Nanobody design against DNA polymerase subunit beta

The target is DNA polymerase subunit beta from a Chthoniobacterales bacterium: MSKIGSIEPTPRTGFVPGLESEWARFDVRRAWLFGSRAASSEASESDWDFLIEFSHPPSFDTFMSLKFSLEKRLNGLVDILSRSACTPRFLKAIESGLIDVT

The starting nanobody, numbered sequentially along its chain: QVQLQESGGGLVQAGSSLRLACAATGSISGIFYMGWYRQAPGKQRGMVAIIDNDGNTKYADSVKGRFTISRDNAKNTVYLQMNSLKPEDTATYYCHARLGISTVESLDKGRYWGQGTQVTVSS

Structure prediction before any mutation:
């Protein structure tokens, strides 16, 4: 098992596919990867966790369409957290592990 | 904790209908949305239909017009009405629930899955 034996001190930004079209389609100003995928500690079936700053408050349709589009592009399960809906405490807790993927 | 119990799966002929149900129990006041995913042999688990507390819905393109998700808030139960079933709909169907971010302290706490119910559509 040589998969995640890497000792990288910071999360890598280059392993996430280019998602610029999704950001443009769904009114995304900034996007970050976090969680196990950002820390390079994921199991192969781990969810992708994204923190999203929308340009405008999204409708449910926009929010879920982004989630679904990302699941198709990444071929895996995706959770989306809207930055504006997160508490300051939660944001502080994940801050050091964020990878900008905008 | 949230517990999800699916029911309604089975073996049916193409063109038939089935109705799946998923009852949620436990600490359910924080649920943001619920829905259905499915996984066929050799494929990734994929979204089928999602519904939020206000009744807003989202469907996978492959099921639009054939499947309808609905919710009975009094019973905390989500239904998937599956009409015009095709052999390609054969899969294990999993109920899924997601708590709102304000009710969880970590990423892993707030995602719930049922045990799955098998739907098999024969030609």
């Amino acid at each position: 098992m040589s998969k995640i034996g890497s000792i990288e001190p910071t999360p890598r930004t280059g392993f996430v596919p280019g998602l610029e079209s999704e950001w443009a389609r769904f009114d995304v100003r900034r996007a970050w990867l976090f969680g196990s995928r950002a820390a390079s500690s994921e199991a192969s079936e781990s969810d992708w966790d994204f923190l999203i700053e929308f340009s405008h408050p999204p409708s449910f349709d926009t929010f879920m369409s982004l989630k679904f589009s990302l699941e198709k592009r990444l071929n895996g399960l995706v959770d989306i957290l809207s930055r504006s809906a997160c508490t300051p405490r939660f944001l502080k807790a994940i801050e050091s592990g964020l990878i900008d993927v905008t | 904790q949230v517990q999800l119990q699916e029911s309604g799966g089975g073996l049916v002929q193409a063109g038939s209908s089935l109705r799946l149900a998923c009852a949620a129990t436990g600490s359910i006041s924080g649920i943001f949305y619920m829905g259905w995913y499915r996984q066929a042999p050799g494929k990734q688990r994929g979204m089928v239909a999602i519904i939020d507390n206000d009744g807003n819905t989202k469907y996978a393109d492959s099921v639009k017009g054939r499947f309808t998700i609905s919710r009975d808030n009094a019973k905390n139960t989500v239904y998937l009405q599956m009409n015009s079933l095709k052999p390609e709909d054969t899969a294990t169907y999993y109920c899924h629930a997601r708590l709102g971010i304000s009710t969880v302290e970590s990423l892993d706490k707030g995602r719930y899955w049922g045990q799955g119910t098998q739907v098999t559509v024969s030609s």

All structures here are computer models, and all outcomes are predicted from them rather than measured.

Step 1. Problem: In the binder's CDR2, Asp52 rests on target Phe60, while Lys58 forms a salt bridge with Asp61, touches Met64 and hydrogen-bonds to Ser65. What follows from Asp52 to Asn and Lys58 to Tyr? Solution: The modelled interface improves, and both mutations are kept. Asn52 stays on Phe60. Tyr58 gives up the salt bridge, keeps the hydrogen bond and lies along the target helix from Asp61 to Phe68. A ring may suit this largely nonpolar surface, though either mutation could be responsible.

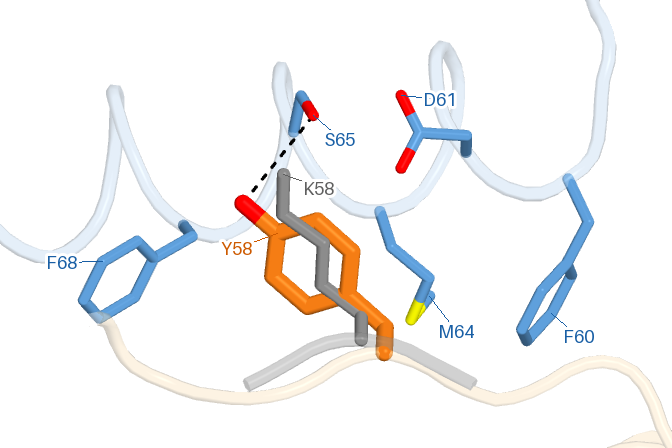
Lys58 to Tyr, with the old side chain gray, the new one orange, and target residues including Asp61, Met64, Ser65 and Phe68 blue. In every panel, a dashed line is a polar contact in that particular model; the text goes by what most predictions agree on, which may be fewer bonds.

Step 2. Problem: Binder Tyr58 covers that helix; in CDR3, Arg98 pairs with target Asp79, and Arg111 with Asp47, Asp49 and Asp79. How do Tyr58 to His, Arg98 to Leu and Arg111 to Asn fare? Solution: This is a far poorer predicted binder. His58 hydrogen-bonds to Asp61 but misses Phe68, Leu98 only grazes Asp79, and Asn111 offers hydrogen bonds in place of salt bridges. Binder Lys109 reaches Asp79, yet losing both charge and ring coverage probably costs more.

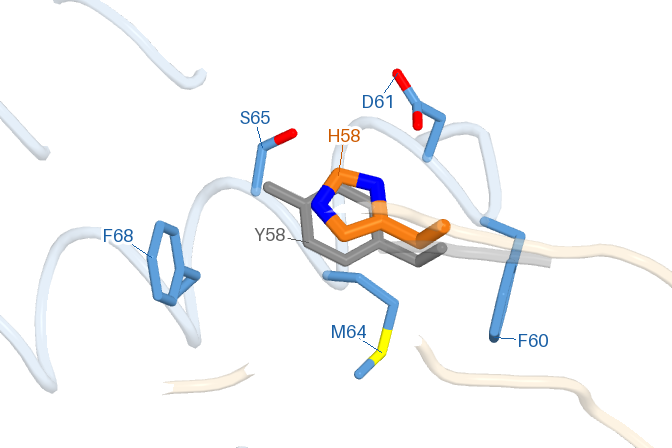
Tyr58 to His beside target Asp61, Met64 and Phe68.

Step 3. Problem: Binder Asn56 in CDR2 touches target Phe60, Tyr58 reaches Phe68, and Val104 in CDR3 meets Phe90. What about Asn56 to Ser, Tyr58 to His and Val104 to Thr? Solution: The modelled interface deteriorates. Ser56 keeps its contact, but His58 again misses Phe68 and Thr104 hardly meets Phe90. Reduced nonpolar contact is a plausible cause.

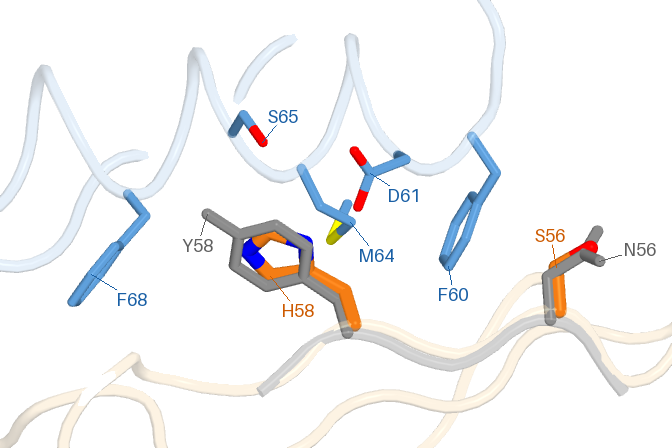
Tyr58 to His and Asn56 to Ser near target Phe60 and Phe68.

Step 4. Problem: Binder Gly30 in CDR1 has no lasting contact, Leu107 in CDR3 brushes target Ile94, and Arg111 pairs with the aspartates. What do Gly30 to Ser, Leu107 to Gly and Arg111 to Lys do? Solution: They give a better predicted binder, now the best design so far. Ser30 and Gly107 make no stable contact, and Lys111 retains the salt bridges. Binder Glu105 gains hydrogen bonds to target Thr87 and framework Ala60 meets Phe68, although Tyr58 loses its bond to Ser65. CDR3 may settle more favorably, but no single mutation can be credited.

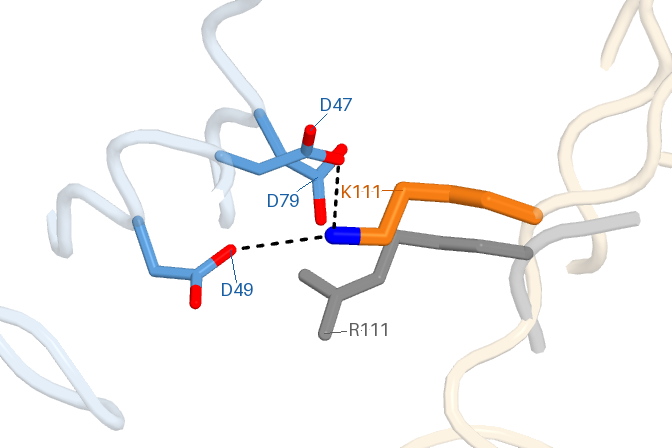
Arg111 to Lys facing target Asp47, Asp49 and Asp79.

Step 5. Problem: Binder Tyr33 in CDR1 lies against target Phe60 and Met64. What is the effect of Tyr33 to Thr? Solution: The result is a poorer predicted binder. Thr33 scarcely reaches Phe60, binder Phe32 leaves Phe63, and framework Tyr37 loses its hydrogen bond to Glu71. Threonine seems unable to replace the ring's broad surface.

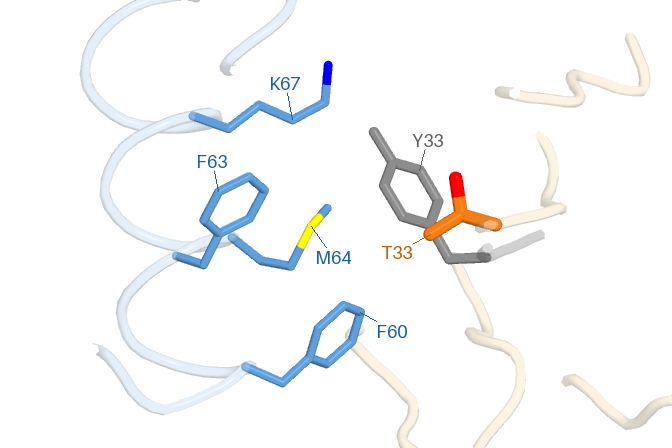
Tyr33 to Thr near target Phe60, Phe63 and Met64.

Step 6. Problem: Binder Asn52 and Asn56 both touch target Phe60, and Arg98 pairs with Asp79. Where do Asn52 to Tyr, Asn56 to Asp and Arg98 to Tyr lead? Solution: The modelled interface deteriorates sharply, and no reliable binding pose emerges. Added bulk or charge beside Phe60 could be at fault, as could removing the partner of Asp79.

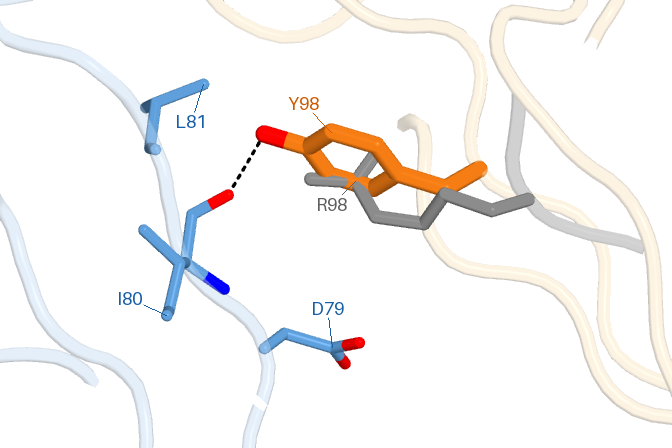
Arg98 to Tyr by target Asp79 and Leu81.

Step 7. Problem: The ring of binder Tyr33 sits on target Phe60 and Met64. What happens with Tyr33 to His? Solution: The variant is a much poorer predicted binder. His33 holds no lasting contact and the pose moves, separating binder Met47 from Lys67 and Ala60 from Phe68. A smaller, more polar ring apparently cannot anchor this patch.

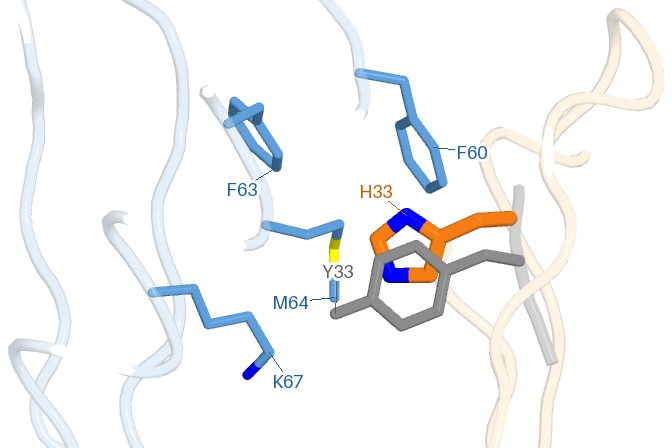
Tyr33 to His near target Phe60 and Met64.

Step 8. Problem: Binder Asn52 rests on target Phe60. What does Asn52 to Tyr do alone? Solution: Again the modelled interface deteriorates greatly, leaving no dependable pose. Since Asp and Asn both fit here, tyrosine is probably too bulky. This mutation alone could account for step 6.

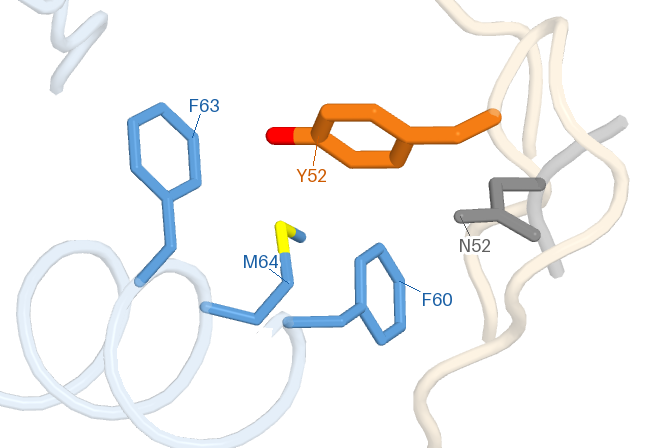
Asn52 to Tyr beside target Phe60 and Met64.

Step 9. Problem: Binder Tyr33 and CDR2's Ile50 share target Phe60 and Met64, while Tyr58 covers the adjoining helix surface. How do Tyr33 to Gly, Ile50 to Leu and Tyr58 to Asp turn out? Solution: They make a far poorer predicted binder, which cannot be placed with confidence. Removing both rings likely strips away much of the packing, and Asp58 may repel target Asp61.

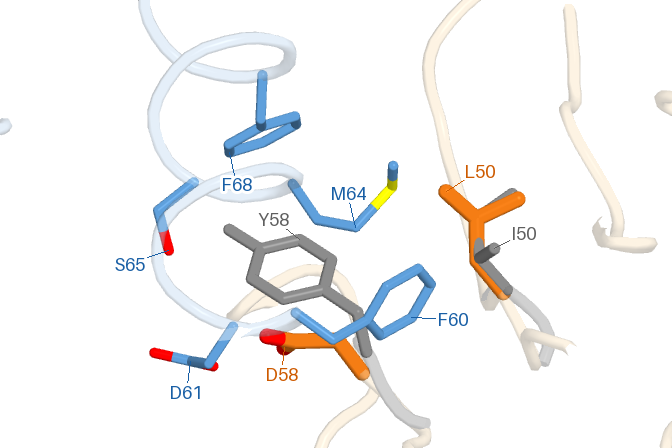
Tyr58 to Asp and Ile50 to Leu, overlaid on the earlier pose, near target Phe60, Asp61 and Met64.

Step 10. Problem: In the binder's CDR3, Arg98 pairs with target Asp79, Ile101 touches Leu81 and Cys86, and Val104 touches Leu81. What comes of Arg98 to Lys, Ile101 to Pro and Val104 to Leu? Solution: The modelled interface is about as good as before, and the mutations are not kept. Lys98 preserves the salt bridge, Pro101 meets Ala85 and Cys86, and Leu104 extends to Phe90. Conserving charge and nonpolar character may be enough here.

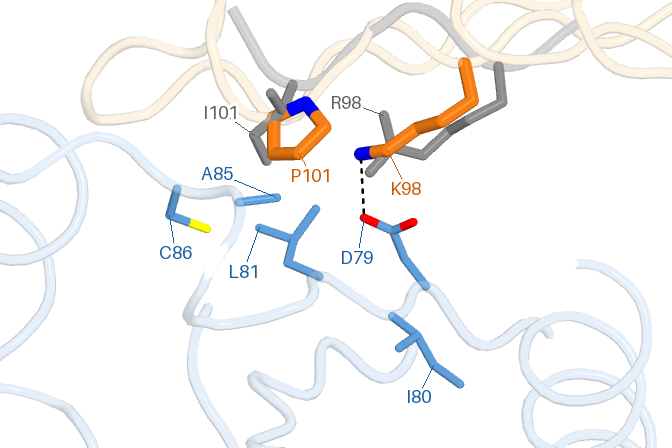
Ile101 to Pro and Arg98 to Lys by target Asp79, Ala85 and Cys86.

Step 11. Problem: Binder Asn52 touches target Phe60, Tyr58 spans the helix, and Lys111 pairs with the aspartates. What if Asn52 to Asp, Tyr58 to Lys and Lys111 to Arg restore the starting residues? Solution: The modelled interface deteriorates. Lys58 regains the Asp61 salt bridge but loses Phe68, Arg111 pairs with Asp47 and Asp49 but not Asp79, and binder Tyr33 leaves Phe60. Together with step 1, this suggests that ring packing at 58 outweighs the salt bridge.

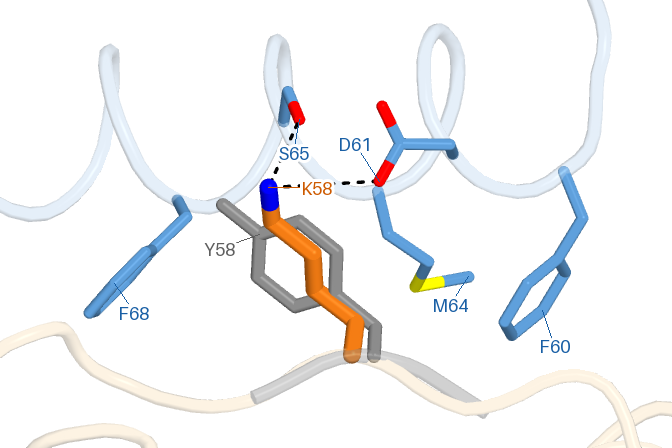
Tyr58 to Lys beside target Asp61 and Phe68.

Step 12. Problem: Binder Tyr58 lies against target Asp61, Met64, Ser65 and Phe68. What does removing its hydroxyl, with Tyr58 to Phe, change? Solution: This is a better predicted binder and becomes the best design so far. Phe58 keeps Met64, Ser65 and Phe68 and no longer touches Asp61. The hydroxyl had already lost its bond to Ser65, so removing it may avoid burying an unpartnered polar group.

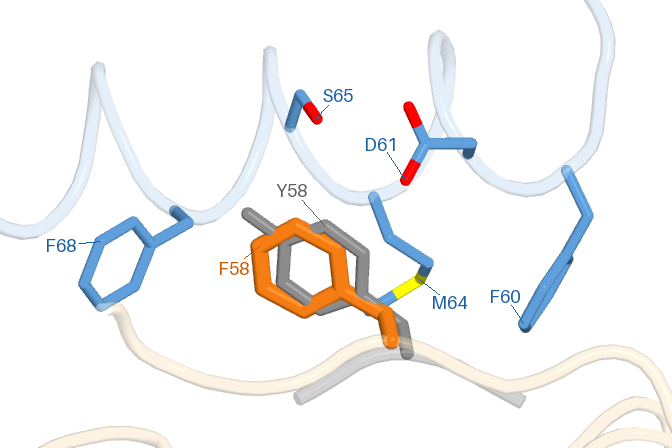
Tyr58 to Phe against target Met64, Ser65 and Phe68.

Step 13. Problem: Binder Phe58 covers the helix, CDR3's Glu105 hydrogen-bonds to target Thr87 and touches Phe90, and Lys111 pairs with Asp47 and Asp49. What follows Phe58 to Ala, Glu105 to Gln and Lys111 to Leu? Solution: The modelled interface deteriorates severely. Gln105 preserves the glutamate's contacts, but Ala58 loses Ser65, Leu111 cannot form salt bridges, and framework Met47 leaves Met64 and Lys67. The missing ring is a likely contributor.

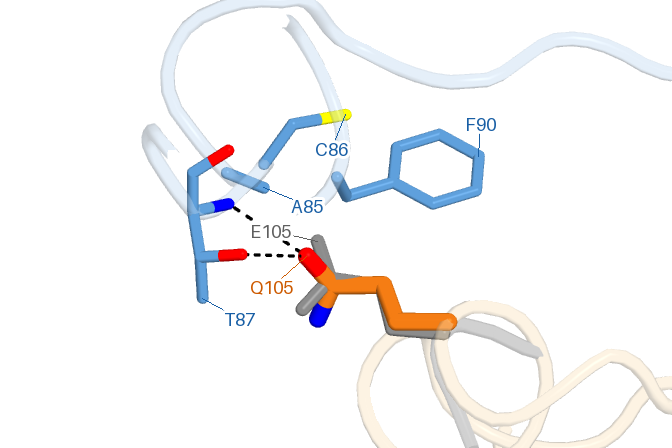
Glu105 to Gln beside target Thr87 and Phe90.

Step 14. Problem: Binder Phe58 touches target Met64, Ser65 and Phe68, and Glu105 bonds to Thr87. How about Phe58 to Leu with Glu105 to Asp? Solution: The pair yields a much poorer predicted binder. Leu58 retains only Met64, and binder Met47 again loses helix contacts. Asp105 trades Thr87 for a salt bridge with Arg89. Branched leucine probably cannot reproduce a flat ring's coverage.

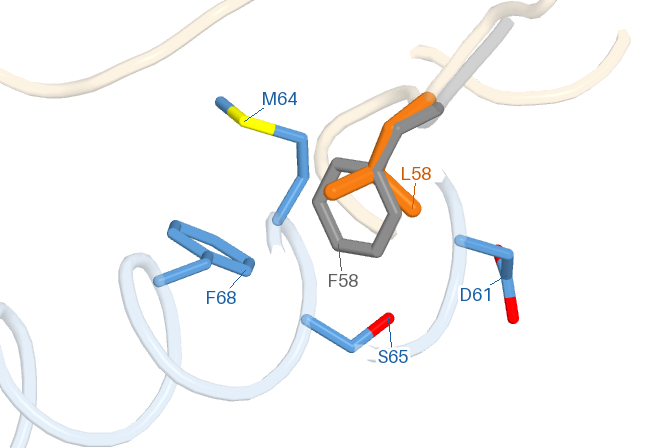
Phe58 to Leu near target Met64, Ser65 and Phe68.

Step 15. Problem: Binder Phe32 in CDR1 touches target Phe63, Asn56 touches Phe60, and Lys111 pairs with Asp47 and Asp49. What results from Phe32 to Tyr, Asn56 to Ile and Lys111 to Ile? Solution: The modelled interface holds roughly level, so the best design so far stays. Tyr32 and Ile56 both meet Phe60, and Ile111 touches Asp79 without salt bridges. Binder Lys109 pairs with Asp49 and may compensate, though the same pairing did not rescue step 13.

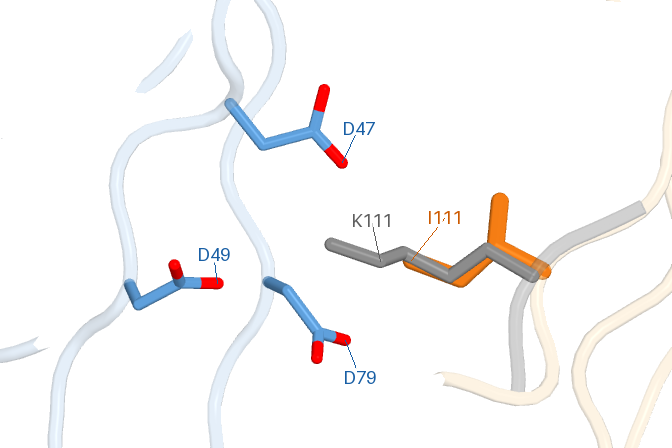
Lys111 to Ile facing target Asp47, Asp49 and Asp79.

Step 16. Problem: Binder Ile50 touches target Phe60 and Met64, and Glu105 bonds to Thr87. What do Ile50 to Leu and Glu105 to Arg bring? Solution: This is a comparable predicted binder and is not adopted. Leu50 keeps Met64, Arg105 has no stable contact, and binder Ile101 gains Phe90. The Thr87 bonds appear dispensable, which points toward position 58 as the trouble in step 14.

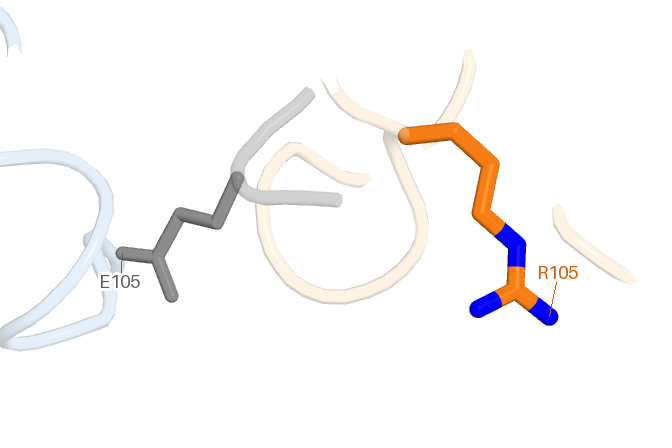
Glu105 to Arg, with the old binder overlaid on the new pose and no target residue near enough to draw.

Step 17. Problem: Binder Tyr33 rests on target Phe60 and Met64, while Thr57 in CDR2 grazes Phe60. How do Tyr33 to Lys and Thr57 to Lys fare? Solution: The modelled interface deteriorates drastically, with no trustworthy pose. Exchanging a ring for a charge on this nonpolar patch is the likelier cause, although Lys57 may contribute.

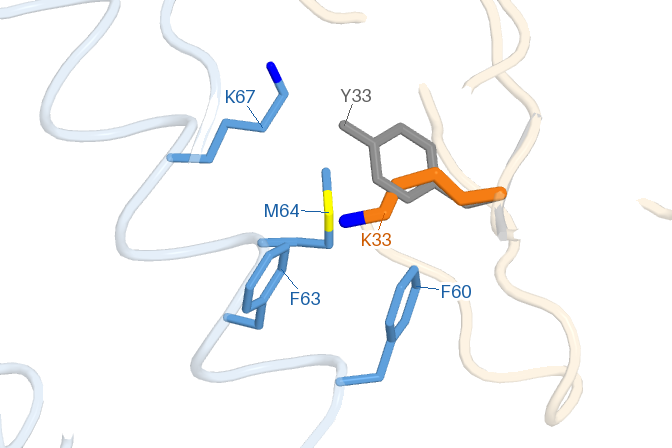
Tyr33 to Lys, overlaid on the earlier pose, near target Phe60 and Met64.

Step 18. Problem: Binder Tyr33 and Phe58 both touch target Met64, with Phe60 and Phe68 as their respective neighbors. What happens with Tyr33 to Arg and Phe58 to Tyr? Solution: A far poorer predicted binder results. Arg33 only skims Phe60, Phe63, Met64 and Asp79, while Tyr58 bonds to Ser65 but misses Phe68. Tyr58 served in earlier best designs, so Arg33 probably does most of the harm.

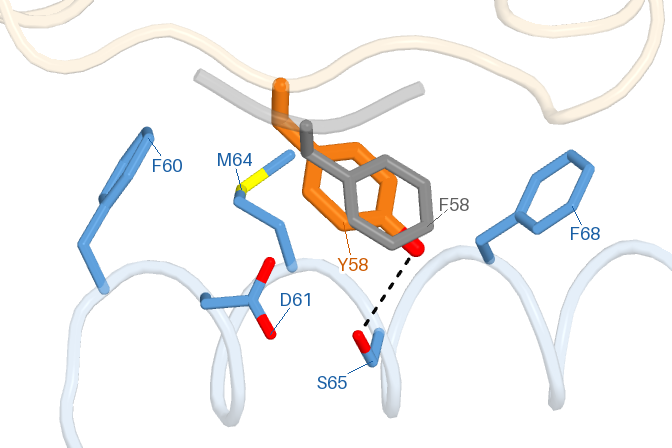
Phe58 to Tyr beside target Asp61, Ser65 and Phe68.

Step 19. Problem: Binder Arg98 pairs with target Asp79, and Glu105 contacts Thr87 and Phe90. What is the effect of Arg98 to Tyr and Glu105 to Leu? Solution: The modelled interface deteriorates. Tyr98 merely brushes Leu81, Leu105 keeps only Phe90, and binder Tyr33 and Ile50 leave Phe60. Given step 16, the lost Asp79 salt bridge is the stronger suspect.

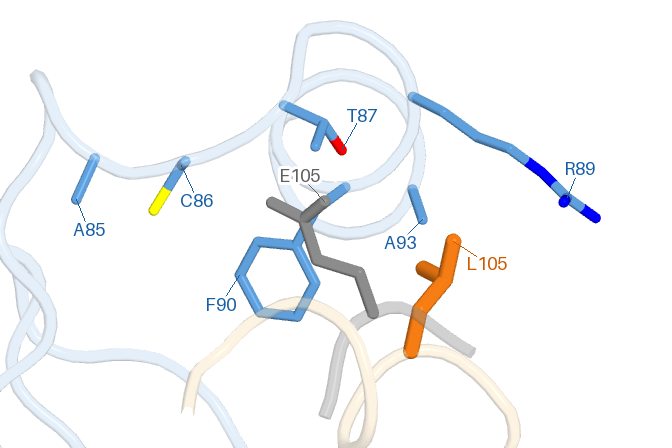
Glu105 to Leu near target Thr87 and Phe90.

The best design overall comes from step 12. It carries Gly30 to Ser, Asp52 to Asn, Lys58 to Phe, Leu107 to Gly and Arg111 to Lys, and is a far better predicted binder than the start, with a confidently modelled interface: QVQLQESGGGLVQAGSSLRLACAATGSISSIFYMGWYRQAPGKQRGMVAIINNDGNTFYADSVKGRFTISRDNAKNTVYLQMNSLKPEDTATYYCHARLGISTVESGDKGKYWGQGTQVTVSS

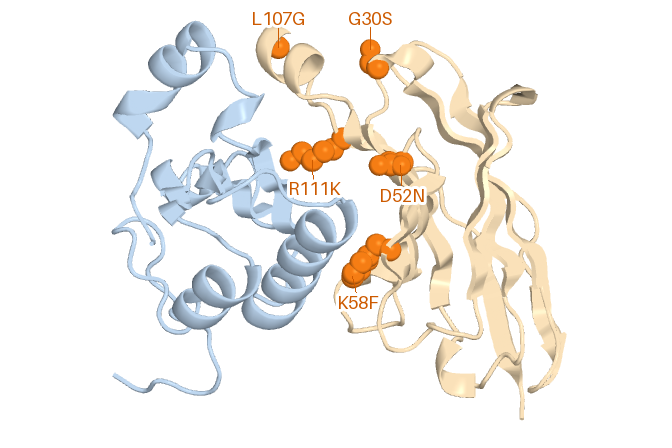
The final complex, with the target pale blue, the binder pale orange and the side chains that differ from the start as orange spheres.

What does this target want? The predictions favor aromatic coverage of its helix: binder Tyr33 on Phe60 and Met64, and Phe58 on Met64, Ser65 and Phe68. Ile or Leu at 50 and a compact residue such as Asn at 52 complete this patch. The binder's framework residues Tyr37, Gln44, Met47, Ala60 and Trp113 also make contacts, but are never varied.

Opposite the target's aspartates, the predictions favor Arg or Lys at binder position 98. Lys111 pairs with Asp47 and Asp49, though its charge can be spared in at least one combination. Nonpolar residues at 101 and 104 suit the region around target Leu81 and Phe90, and position 105 appears tolerant. The predictions argue against replacing Tyr33 with smaller or charged residues, giving up the six-membered ring at 58, putting a bulky ring at 52, or removing the positive charge at 98.